Engineer: A lone cysteine sits in a loop between the helices of this site on Endoribonuclease L-PSP, from Alphaproteobacteria.

The target is: MTAPPLSASRCADSLVFTSGQLARGDDGEIVPGGIEAQAERALANLVRVLASEGCTPRDVVKVTAWLTDARHGAAFNAAYVRVFGDPYPARSTVVSALLAPDALVEVEAVAKRP

The starting minibinder is: GEEEEVSEEDEEKIEELEELAEDMLEDAEKIEEEGDEEAAKEFVENYDEFREILKQVSREIRRRVLKEFVRNASGDFGLFGYGMAVDALQRNQ

Modelled complex:
């Protein structure tokens, strides 16, 4: 029942690397509501980790996203564009199974501290 | 002492950051509910100023302020809303 064997983020010089963020609610469980709710929550969790390192979404240079199904792309993008604006971070998005049951999305970022 | 690391100048900047954050949250509601162009313009301007002031305080204060702002943001918008504000402005230009 201890924290997983990972840091939410680590820094190297001015760069901040977040761990992958799932759509976990305050109880530690994946939130209900399907990909729309999960995309919003996973990105909110990402923003919270960035904030803990003094970064805003404008400081993000790279995003990597894993989706369990290609059909989730549009819903993920809808949430994504609410968080990031032009110029957008570089991004990789791929389809992959995720280790957490019920998870539809995992997202991580690299940011440059201001 | 160590408590003096938060100077009067830093306290003033923290208050400025808090006021900007509060204004941004109010504007975010208008953008989300109405697509309000004036609110979107104000949001982007306040966001830019917020980020500039963040550069003027220590990293520890910056982390504290951002964590508080994200905690206080209800719904989708805290620092989430930058993209939505930019999108609203681009549609009106």

Analyst: That is target Cys55, which binder Leu66 touches. Every complex here is modeled, so structures and binding outcomes alike are predictions, not measurements.

Engineer: Each variant mutates the template, the best binder so far. What about K55F+Q90H?

Analyst: Lys55 rests on target Pro114, while Gln90 has no steady partner. Predicted affinity is lower. The variant has no reliable placement, so contacts cannot explain why.

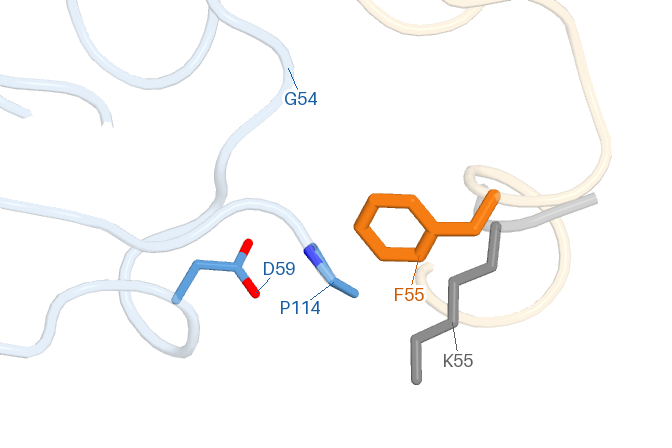
K55F is shown near target Gly54, Asp59 and Pro114, with the old side chain gray, the new orange and target residues blue. The close-ups each come from a single predicted structure, whose polar contacts are dashed; the discussion ignores those that don't recur across predictions.

Engineer: And G81S+V86Q?

Analyst: Gly81 grazes target Arg82, and Val86 makes no lasting contact. Predicted affinity is higher, making this the template. Gln86 lies against target Gly85 and Asp86, hydrogen-bonding to the latter's backbone, and binder Arg62 reaches target Pro114. Ser81 still only grazes, so glutamine is the likelier contributor, though neither mutation is isolated.

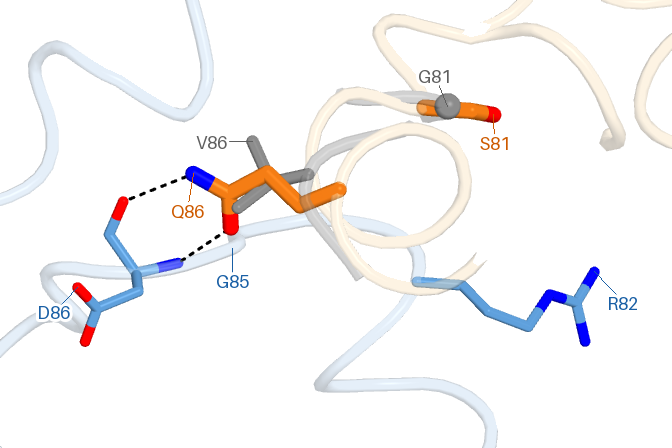
G81S+V86Q is shown with target Arg82, Gly85 and Asp86.

Engineer: What does R51H+M84Q do?

Analyst: Arg51 hydrogen-bonds to target Thr56, touches Arg58 and salt-bridges Asp59. Met84 shares a backbone hydrogen bond with target Arg82. The variant is less likely to bind, by the model. His51 keeps the hydrogen bond but not the bridge, and Gln84 only brushes the target. Either loss could matter.

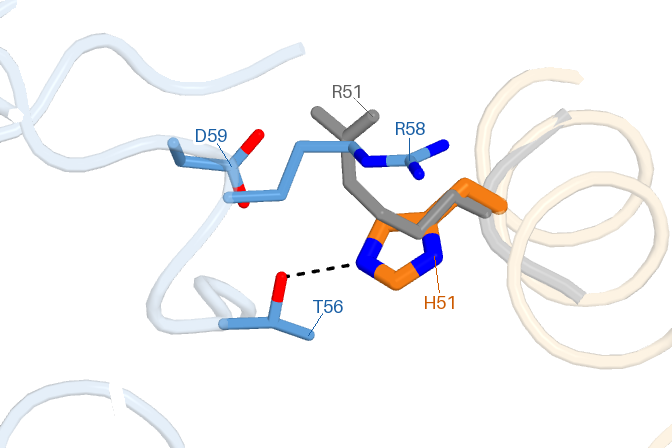
R51H is shown with target Thr56, Arg58 and Asp59.

Engineer: How about K55H+R62M?

Analyst: Both original residues lean on target Pro114. Predicted affinity drops. His55 stays there, while Met62 meets target Gly54 instead. Losing the arginine's contact, or the positive charges, may be the cost.

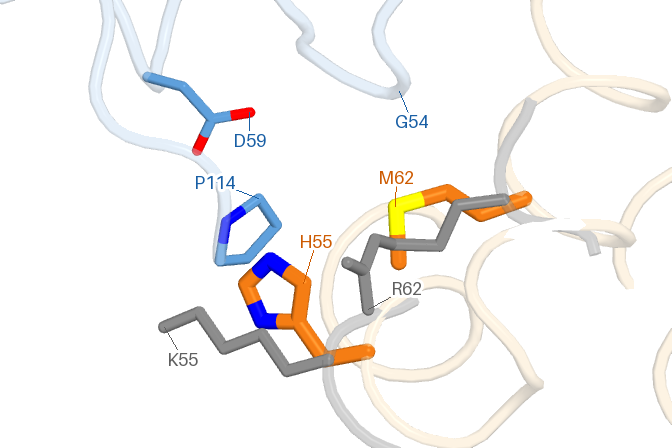
K55H+R62M appears beside target Gly54, Asp59 and Pro114.

Engineer: And L54F+L66M?

Analyst: Leu54 skims target Thr56, and Leu66 nestles against target Ala51, Gly54, Cys55 and Thr56. Binding is less likely, by the model. Phe54 reaches target Gly54 and Pro114, but Met66 misses the cysteine and binder Lys67 leaves target Ser52. Branched leucine may fit this loop better.

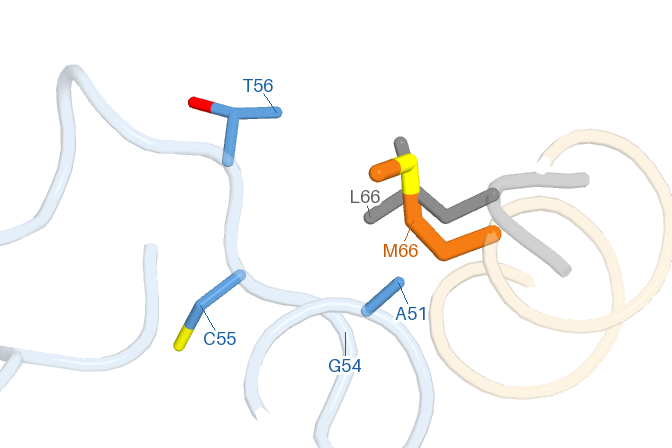
L66M appears with target Ala51, Gly54, Cys55 and Thr56.

Engineer: What happens with R62A+Y82R?

Analyst: Arg62 contacts target Pro114, and Tyr82 lies against target Arg58. Predicted affinity is far lower, and no dependable arrangement emerges. Plausibly, alanine gives up packing while the new arginine repels the target's.

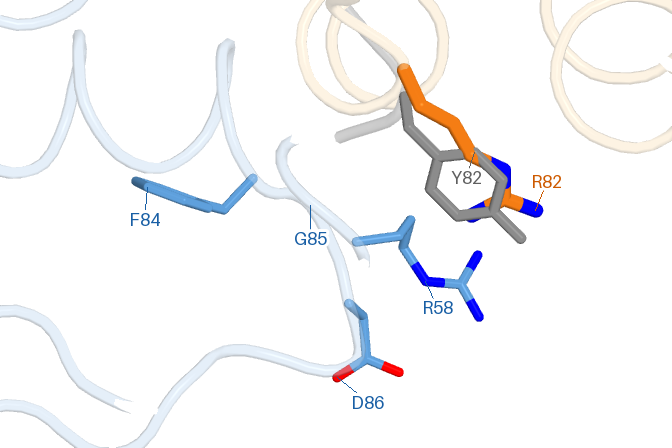
Y82R is drawn with target Arg58, Phe84, Gly85 and Asp86.

Engineer: And R63K+F80M?

Analyst: Arg63 hydrogen-bonds to the backbone of target Ser52 and salt-bridges Glu53. Phe80 touches target Val47, Thr56 and Pro57. The model rates this variant more likely to bind, and it becomes the template. Lys63 keeps only the packing, while Met80 settles among target Leu43, Ala44, Val47 and Val83. Binder Leu79 picks up target Val47 and Thr56. Flexible methionine may suit that hydrophobic patch, though the gain belongs to the pair.

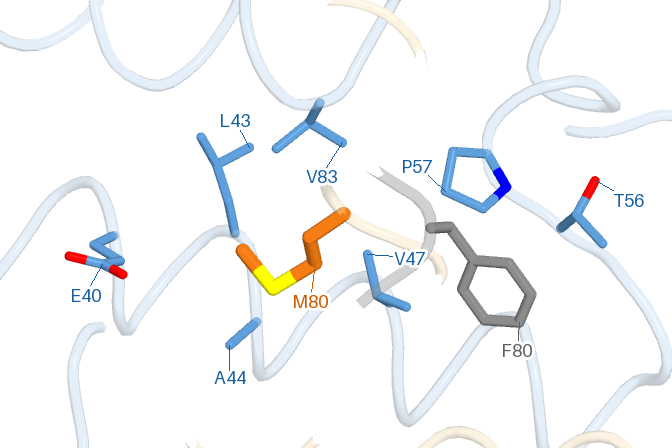
F80M is drawn with target residues including Leu43, Ala44, Val47 and Val83.

Engineer: What about L66Q?

Analyst: Leu66 still covers target Ala51 and the cysteine's loop. Predicted affinity falls sharply, and the binder cannot be placed with confidence. Burying a polar amide in that snug spot is probably costly.

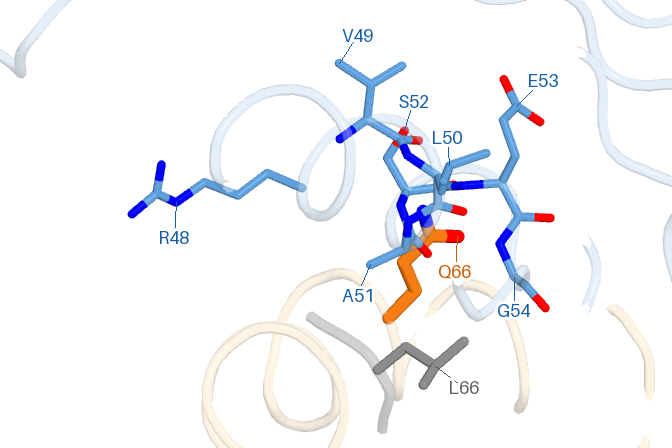
The L66Q variant is laid onto the earlier design's pose, beside target Arg48 through Gly54.

Engineer: And K63Y?

Analyst: Lys63 lies along target Ser52 and Glu53. Computed affinity is lower. Tyr63 retains only the serine, and binder Leu66 loses target Thr56. A positive side chain likely suits the nearby glutamate better.

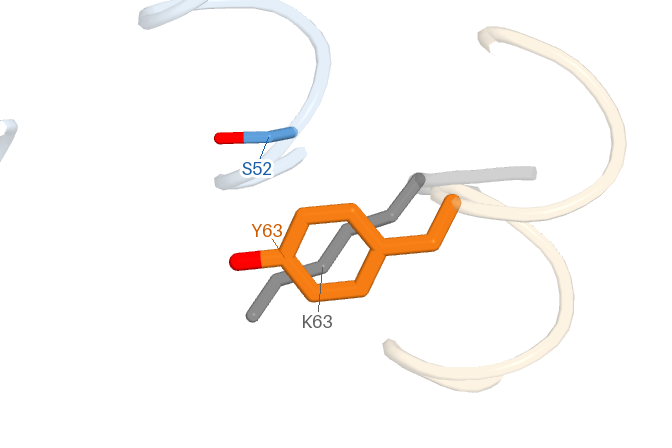
K63Y is shown by target Ser52, with the old binder laid onto the new pose.

Engineer: How does R51H+D87Q fare?

Analyst: Arg51 engages target Thr56, Arg58 and Asp59, whereas Asp87 has no stable contact. This variant is far less likely to bind, by the model. His51 again lacks the salt bridge, Gln87 grazes target Val81, and binder Lys55, Leu79 and Met80 each lose packing. In both histidine variants, binder Asp48 bridges to target Arg58, apparently without compensating.

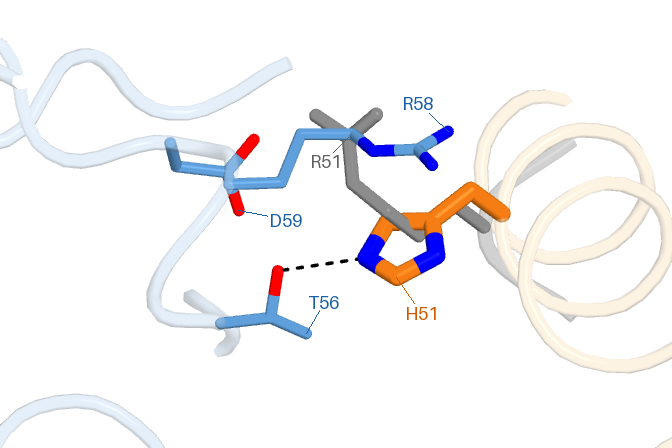
R51H appears beside target Thr56, Arg58 and Asp59.

Engineer: And E32W+Y47Q?

Analyst: Glu32 salt-bridges target Arg82, and Tyr47 rests on target Arg58. Predicted affinity is much lower. Trp32 touches its arginine without pairing charges, Gln47 hydrogen-bonds to the other, and binder Met80 slips off target Ala44 and Val47. The lost bridge and packing may outweigh the new contacts.

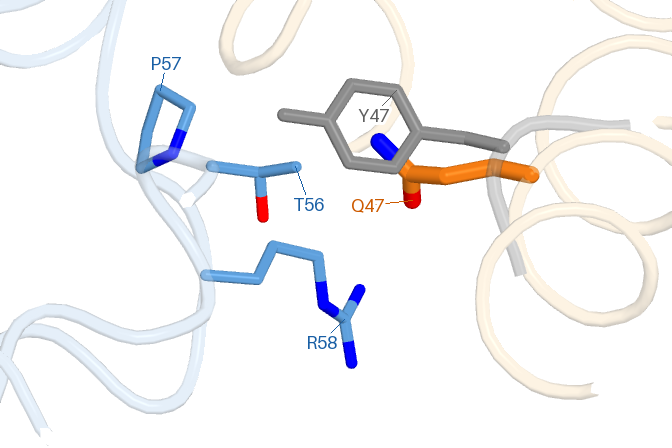
Y47Q is shown with target Thr56, Pro57 and Arg58.

Engineer: What of F77N+S81E?

Analyst: Phe77 and Ser81 both just brush target Arg82. The model makes binding less likely. Glu81 gains a salt bridge to that arginine, but Asn77 has no steady partner, and binder Leu79 and Met80 lose target Thr56 and Leu43, respectively. Perhaps the phenylalanine helps position this helix.

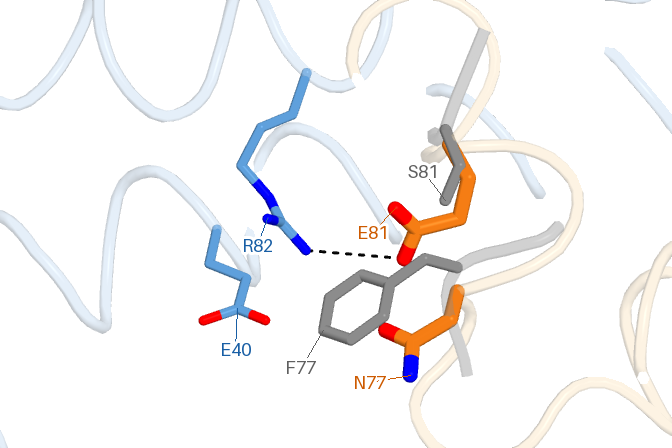
F77N+S81E is drawn with target Glu40 and Arg82.

Engineer: And D76L?

Analyst: Asp76 has no consistent contact in the template. Predicted affinity rises, and the mutation is carried forward. Leu76 lies against target Ala44, Val47 and Arg48, probably extending the hydrophobic surface beside binder Met80.

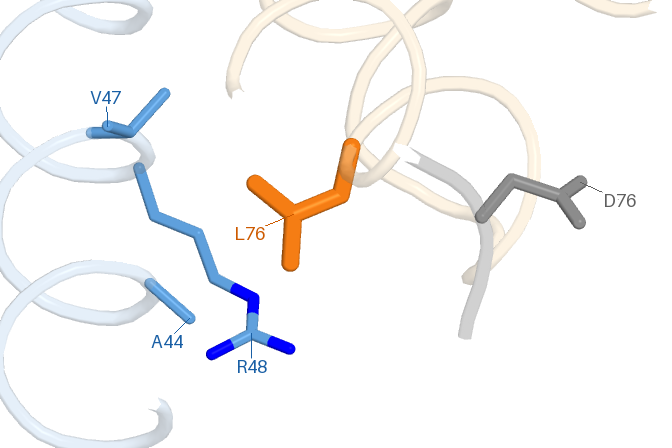
D76L is shown with target Ala44, Val47 and Arg48, the old binder laid onto the new pose.

Engineer: What does R59Y do?

Analyst: Arg59 touches target Arg113 despite their like charges. Predicted affinity is about the same, so the template stays. Tyr59 hydrogen-bonds to target Glu53 and Arg113, but binder Lys63 loses a salt bridge it has in the template to that glutamate, and binder Arg62 leaves target Pro114. The changes may cancel.

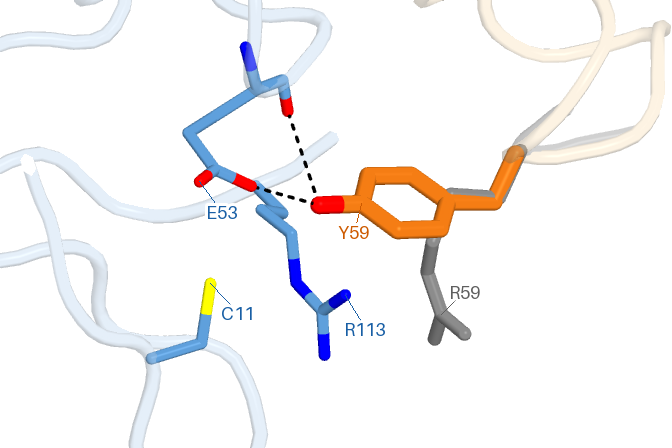
R59Y appears with target Cys11, Glu53 and Arg113.

Engineer: And M84Q+D87Q?

Analyst: Met84 has packing and a backbone hydrogen bond with target Arg82, while Asp87 is unengaged. Modeled affinity is essentially unchanged, and the template stands. Gln84 keeps both interactions this time, and Gln87 hardly reaches the target. This suggests R51H drives the earlier losses involving these mutations.

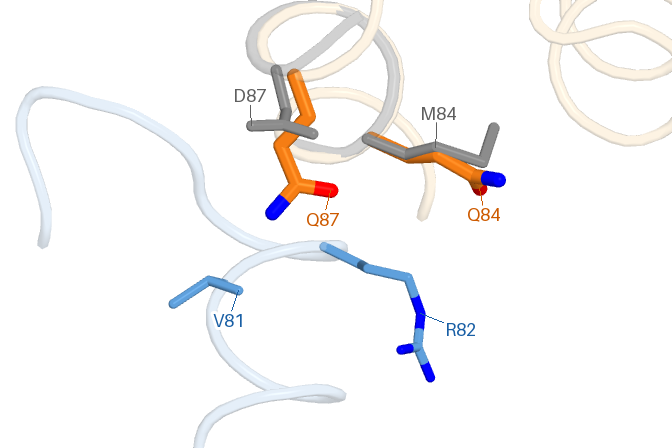
M84Q+D87Q is shown with target Val81 and Arg82.

Engineer: How about R62Q+Q86Y?

Analyst: Arg62 touches target Gly54 and Pro114, and Gln86 engages target Gly85 and Asp86. By the model, binding is far less likely. Gln62 only skims its partners, and Tyr86 touches the aspartate without the backbone hydrogen bond. Both losses may contribute.

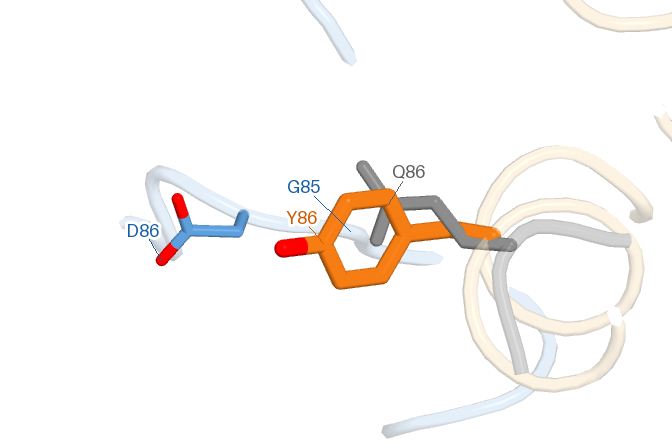
Q86Y appears beside target Gly85 and Asp86.

Engineer: And Y47F+G83N?

Analyst: Tyr47 leans on target Arg58, and Gly83 bonds backbone to backbone with target Arg82. Predicted affinity is far lower. Phe47 shifts to target Thr56. Asn83 adds hydrogen bonds to the backbone of target Val81 and Phe84, but binder Met84 loses its backbone bond and Gln86 leaves target Gly85. A side chain may crowd this close approach, though the missing tyrosine hydroxyl could also matter.

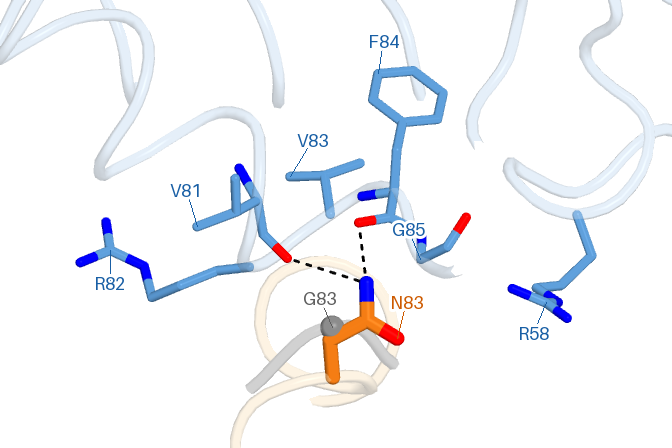
G83N is drawn with target Arg58 and Val81 through Gly85.

Engineer: Which design is best overall?

Analyst: The one carrying R63K+D76L+F80M+G81S+V86Q. Its predicted affinity is far higher than the starting binder's, and its interface is modeled with confidence.

Its sequence is: GEEEEVSEEDEEKIEELEELAEDMLEDAEKIEEEGDEEAAKEFVENYDEFREILKQVSREIRKRVLKEFVRNASGLFGLMSYGMAQDALQRNQ

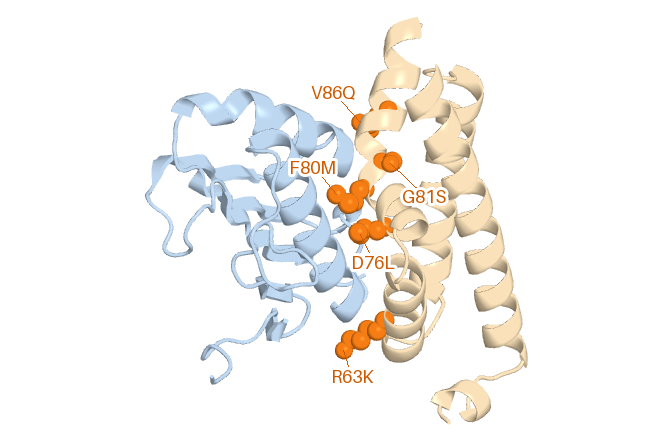
The final complex shows the target pale blue, the binder pale orange and side chains that differ from the start as orange spheres.

Engineer: What does this target want from a binder?

Analyst: The predictions favor a nonpolar center, with Leu66 on the cysteine's loop and Leu76 and Met80 around target Ala44 and Val47. Around it, they favor Arg51 paired with target Asp59, Glu32 with target Arg82, and a positive residue at 63 near target Glu53. Long Lys55 and Arg62 cover target Pro114, and Tyr47 and Tyr82 lie against target Arg58. Small Gly83, the backbone at 84 and polar Gln86 hydrogen-bond to the target's backbone.

Many of these preferences rest on paired mutations. Single mutations argue against glutamine at 66, tyrosine at 63 and aspartate at 76. More broadly, the predictions disfavor gaining a hydrogen bond or salt bridge at the expense of existing packing.